Interviewer: The target is a type II toxin-antitoxin system antitoxin SocA domain-containing protein from Mycoplasmoidales.

Target sequence: MTKNTILLAKYLYSKGIDSSLRIQKILFFLRVEEKRNNFESGYFKPKDNFQAWIYGPVNVESFKYMQKYFNNDIEKEEILLLDDDLEKNKILIEEIDKIFGKYLEKYRYKAPSTLVDESHRNLSWINARGDLDKDESCNTYMKEDKSFIEFI

Starting minibinder: MNAKQIVKMVQKVFDEYGVKYKGLDEEELEKEALRKGISEDKAESIMKVLKRLAKKMGLTVKELFE

Predicted structure:
Amino acid sequence: MTKNTILLAKYLYSKGIDSSLRIQKILFFLRVEEKRNNFESGYFKPKDNFQAWIYGPVNVESFKYMQKYFNNDIEKEEILLLDDDLEKNKILIEEIDKIFGKYLEKYRYKAPSTLVDESHRNLSWINARGDLDKDESCNTYMKEDKSFIEFI
Amino acid sequence: MNAKQIVKMVQKVFDEYGVKYKGLDEEELEKEALRKGISEDKAESIMKVLKRLAKKMGLTVKELFE
């Protein structure tokens, strides 16, 4: 099975993170933790994982997939299962827990507004916004250079 | 983000730590931020943003807060 960010988003949902905003902000912070700790889980692409949206970083691929559920286009069961085989699904969740579990605990109980505010302090997000007003949309990908782990 | 929004964000951070930022040059400001408990990494990030913004606007860092 090929690791991807959609599977990681579904994992977050299975852990009780049940809003699009919280899923996307937490995905971003998990990628920050990867970069801070110098590892690659394989759940993110090498680059171009996040665009600098108004309410903070968004992984468009996983956002669009999860919107199918939030728009009532697919059932909850499809979102809850990372694999159709229940035993493989359990193993996969346990594998992701070993990789990300301790990092998830840093963020999973933060309010949506706190996650947004903290993501807006990220230098990669700020740089990608350029001179845009905070309520102007853009589809600019955030660079995953040193600025990606720098916060004001 | 425009310059006004960036300055406001930095001011909010300084207010959270009790940093009295008005009237300080770059060196004094960084020292005061560290003294008030802002981590080295966060202080470095703040100064990077302020210096870049000041250069863009043709101002000193001190002048951003005037």

Designer: All structures and binding effects here come from computer prediction, not laboratory measurement.

Interviewer: The first step edits the binder with Q5L and S45D. Good idea or bad idea for binding?

Designer: Predicted binding drops sharply. In helix 1, Q5 hydrogen-bonds to the target's D133 and K134 backbone, which leucine's side chain cannot do. In helix 3, S45 rests against the target's greasy L123, probably poor company for aspartate. The variant has no reliable placement, so neither edit can be singled out.

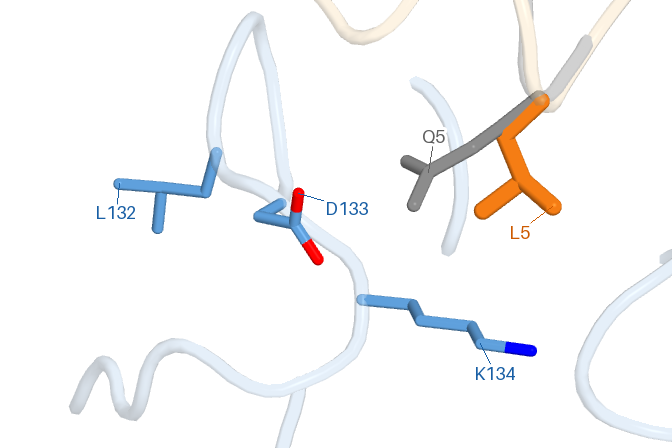
Q5L, overlaid on the earlier design's pose near L132, D133 and K134, with the old side chain gray, the new orange and target residues blue. Dashes in these pictures mark polar contacts in a single prediction; the text goes by what most predictions agree on, which may be fewer bonds.

Interviewer: Your verdict on N2V with K42E: tighter, looser or the same?

Designer: Much looser, as modelled. The binder's N2, in the opening loop, only grazes target residues D131 to D133, while its K42, in helix 3, lies against I152 and hydrogen-bonds to that backbone. Glutamate cannot donate that bond, a possible cause, though the new complex is too uncertain to read.

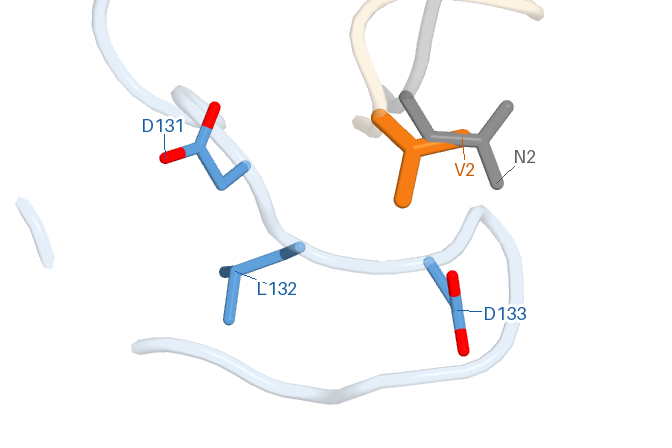
N2V beside the target's D131, L132 and D133.

Interviewer: Up, down or flat for E16Y with I46L?

Designer: Predicted binding goes far down. Tyrosine cannot keep E16's salt bridge from helix 1 to the target's R121, and leucine reshapes helix 3's contact with I152. With no dependable docking, either could be responsible.

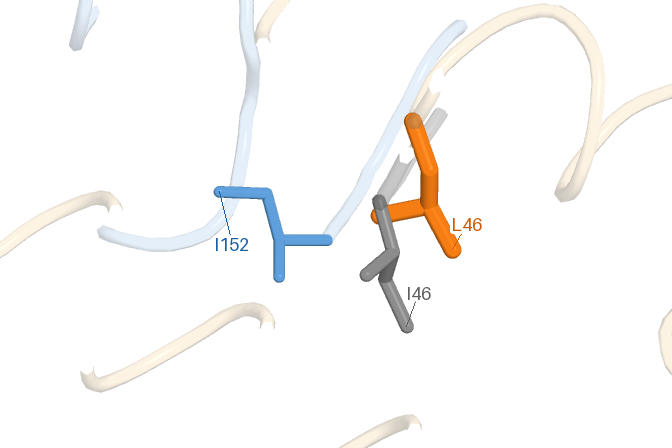
I46L beside the target's I152.

Interviewer: What does K12M do to the interaction?

Designer: Nothing notable is predicted. Methionine removes a positive charge in helix 1 near the target's R121 but finds no lasting contact. The starting design remains the template, our best so far.

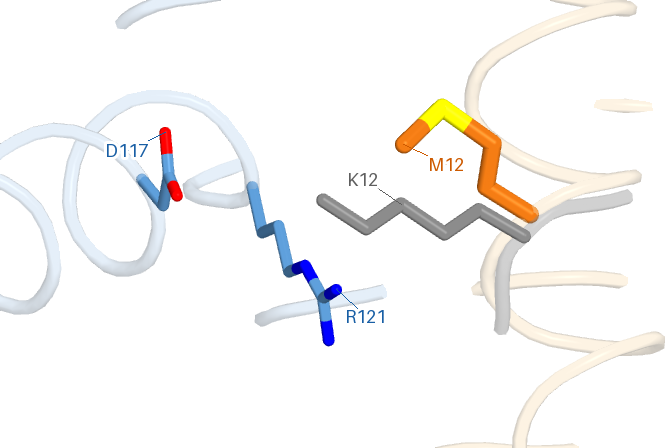
K12M with the target's D117 and R121.

Interviewer: I need something at least as good as the template. Does Q5E with K42R clear that bar?

Designer: Yes, it is predicted to surpass it by far, and becomes the template. E5 keeps the bond to the target's K134 backbone and leans on D133 and K134, despite sharing D133's charge. R42 retains lysine's hold on I152. Elsewhere, the binder's N2 replaces M1 in bonding to L132's backbone, I6 reaches I126, M9 reaches H120, and E16 loses its salt bridge. The credit cannot be divided between the edits.

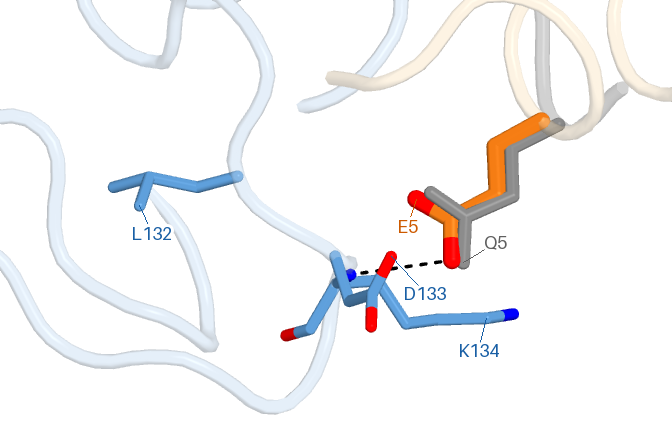
Q5E among the target's L132, D133 and K134.

Interviewer: Is the S45L, K56R variant a poorer binder than the template?

Designer: Yes, far poorer in the prediction, with no trustworthy arrangement. Leucine may crowd the spot where little S45 meets the target's L123. Arginine keeps the charge that K56, in helix 3, uses to pair with D131, so I suspect the leucine.

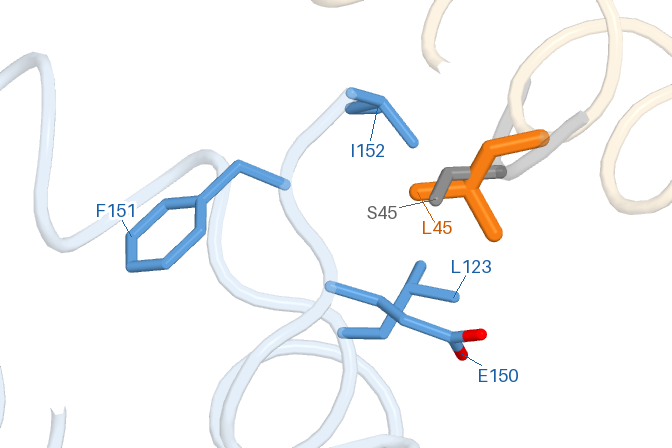
S45L near the target's L123, E150, F151 and I152.

Interviewer: K12E with K56R: good idea or bad?

Designer: Neither, really; computed binding holds steady and the template stays. Position 12 still has no stable partner, and R56 keeps the salt bridge while nestling against the target's D131. Arginine seems tolerated, which points further toward S45L in the previous step.

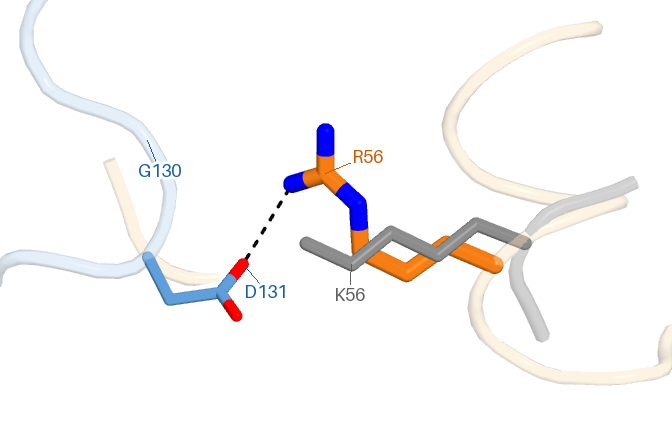
K56R beside the target's G130 and D131.

Interviewer: Give a verdict on E5Y.

Designer: Tighter, by prediction, and it is the new template. Tyrosine gives up the bond to the target's K134 backbone, but lies against H120 and K134 and hydrogen-bonds to H120. That fit, plus removing a negative charge beside D133, probably explains the gain. The binder's M9 also shifts from R121 to I126.

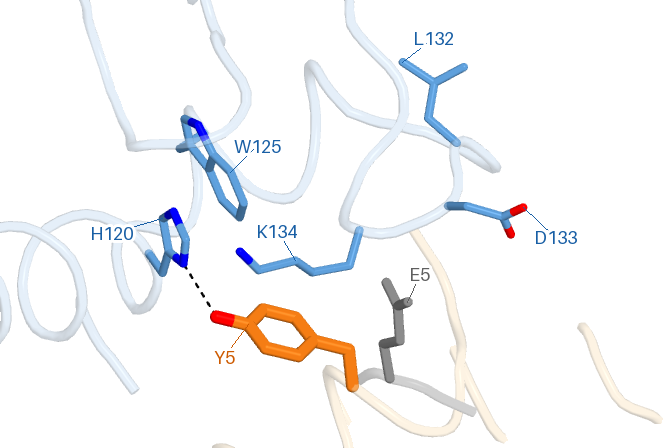
E5Y among the target's H120, W125, L132, D133 and K134.

Interviewer: Up, down or flat for Y5S?

Designer: Down, in the prediction. Serine loses the target's H120 and only brushes K134, and new contacts from the binder's M1 and N2 do not compensate. A hydroxyl apparently needs the ring's reach and surface.

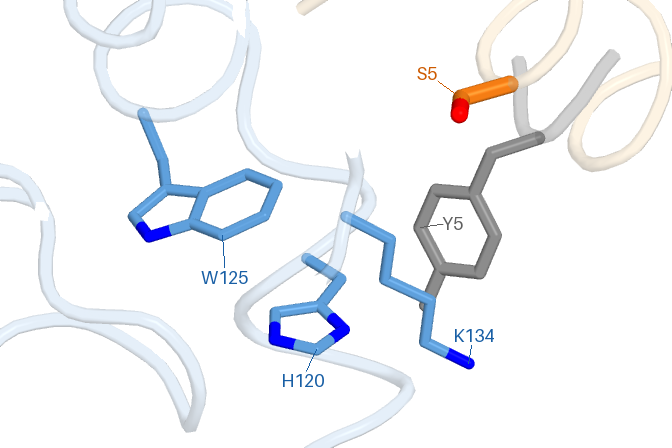
Y5S with the target's H120, W125 and K134.

Interviewer: What do M1Q and S45D do to the interaction?

Designer: They are expected to loosen it greatly. M1 lies against the target's W125 and R129 and makes a backbone hydrogen bond with G130; the more polar glutamine loses these and merely skims D133. D45 leaves L123 for E150, putting negative charges together. Both plausibly hurt.

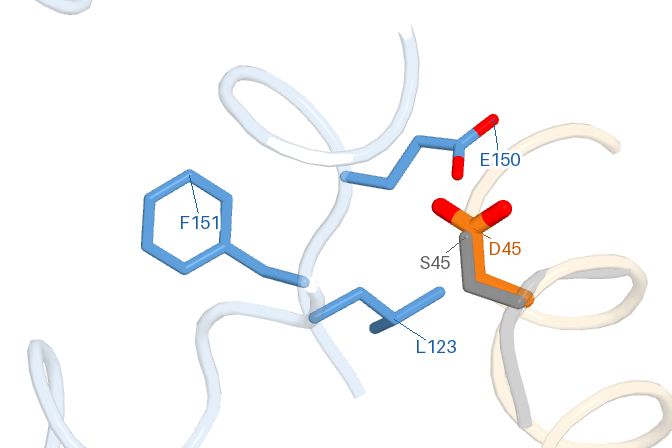
S45D near the target's L123, E150 and F151.

Interviewer: Does M1Y with K56N at least match the template?

Designer: No, predicted binding falls far short. Y1 keeps the backbone bond to the target's G130 but loses methionine's fit against W125 and R129. The short, neutral N56 loses the D131 salt bridge. Their shares of the loss are unknown.

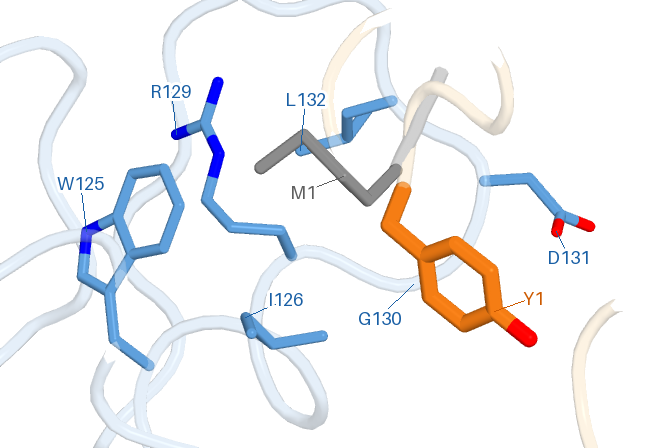
M1Y near the target's W125, I126 and R129 through L132.

Interviewer: Is Y5W with K48T a poorer binder?

Designer: Yes, it is modelled as poorer. Tryptophan still touches the target's K134 but loses tyrosine's contact and hydrogen bond with H120. In helix 3, threonine gives up K48's salt bridge to E150. Either could matter.

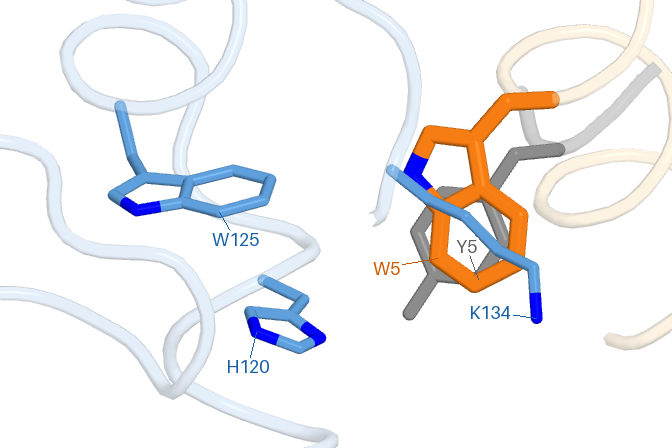
Y5W with the target's H120, W125 and K134.

Interviewer: And K48A alone: good idea or bad?

Designer: Predicted binding drops. Alanine has no steady contact where lysine pairs with the target's E150. This lone edit suggests the salt bridge matters, and that its loss contributes in the previous step too.

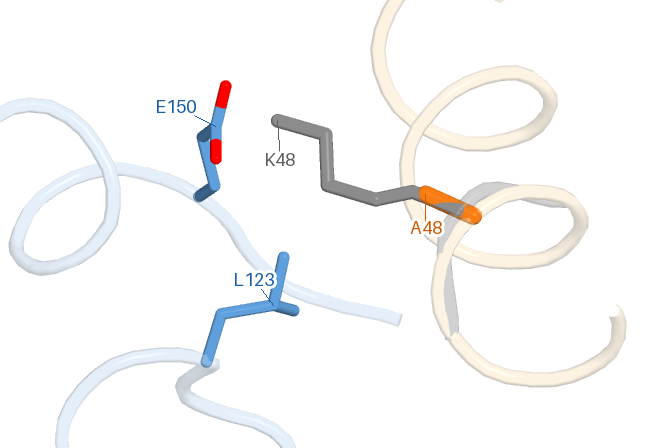
K48A near the target's L123 and E150.

Interviewer: Your verdict on S45Y?

Designer: Looser, as computed. Tyrosine keeps the target's L123 and adds E150, so the contacts alone do not explain it. Given the leucine and aspartate variants, I infer this site prefers something small and uncharged.

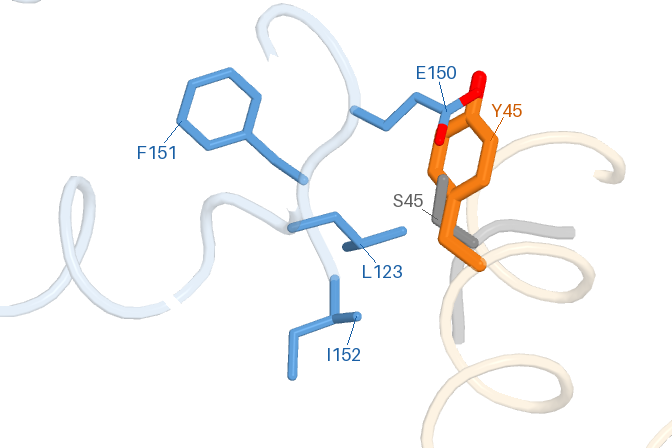
S45Y near the target's L123, E150, F151 and I152.

Interviewer: R42M with I46L: up, down or flat?

Designer: Far down in the prediction, with no convincing placement. Both binder positions touch the target's I152. Methionine cannot supply arginine's hydrogen bond to that backbone, and leucine branches differently from isoleucine. This is another heavy loss involving I46L, but it never appears alone.

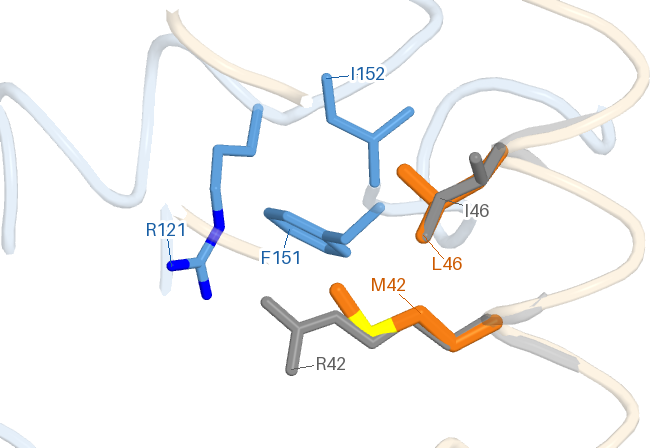
R42M and I46L, overlaid on the earlier design's pose near the target's R121, F151 and I152.

Interviewer: What do V13K and K56R do to the interaction?

Designer: They are predicted to tighten it, and both enter the template. In helix 1, V13 hardly reaches the target's R121 and I152, whereas lysine lies along R121, perhaps using its long carbon chain despite the matching charge. R56 preserves the D131 bridge. The binder's M1 gains I126 and D133, and R42's charge no longer sits near R121. K56R's earlier neutral showing alongside K12E hints at V13K, without isolating it.

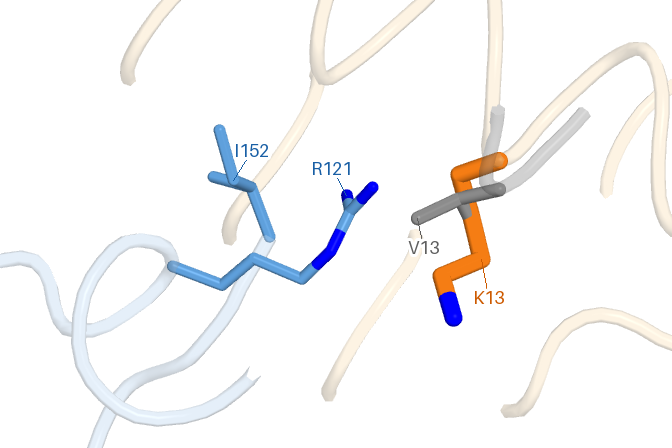
V13K beside the target's R121 and I152.

Interviewer: Which design is best overall?

Designer: That last template, carrying Q5Y, V13K, K42R and K56R. It has a confidently modelled interface and is predicted to bind far better than the start.

Final sequence: MNAKYIVKMVQKKFDEYGVKYKGLDEEELEKEALRKGISEDRAESIMKVLKRLAKRMGLTVKELFE

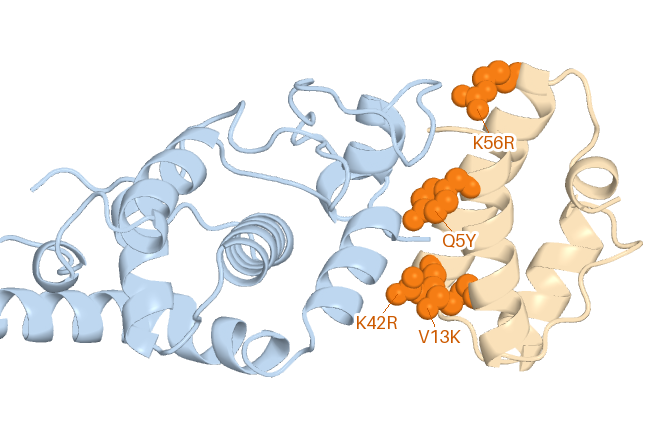
The final complex, target pale blue and binder pale orange, with side chains that differ from the start as orange spheres.

Interviewer: So what does this target want from a binder?

Designer: At the binder's front end, the predictions favor flexible M1 against the target's W125, I126 and R129, with backbone bonds from M1 and N2. They favor tyrosine at 5, reaching H120 and K134, and nonpolar I6 and M9 against I126. A long side chain at 13 seems to suit R121, while position 12 appears tolerant.

Along helix 3, they favor positive side chains: R42 bonding to I152's backbone and pairing with E118, K48 pairing with E150, and arginine or lysine at 56 with D131. Between these, R52 hydrogen-bonds to N127, while small S45 and nonpolar I46 and V49 cover L123 and I152.

They disfavor shrinking Y5, removing K48's charge, and bulk at 45. Acid at 45, replacing M1 or I46, and losing the positive charge at 42 or 56 also look risky, though that evidence comes only from paired edits.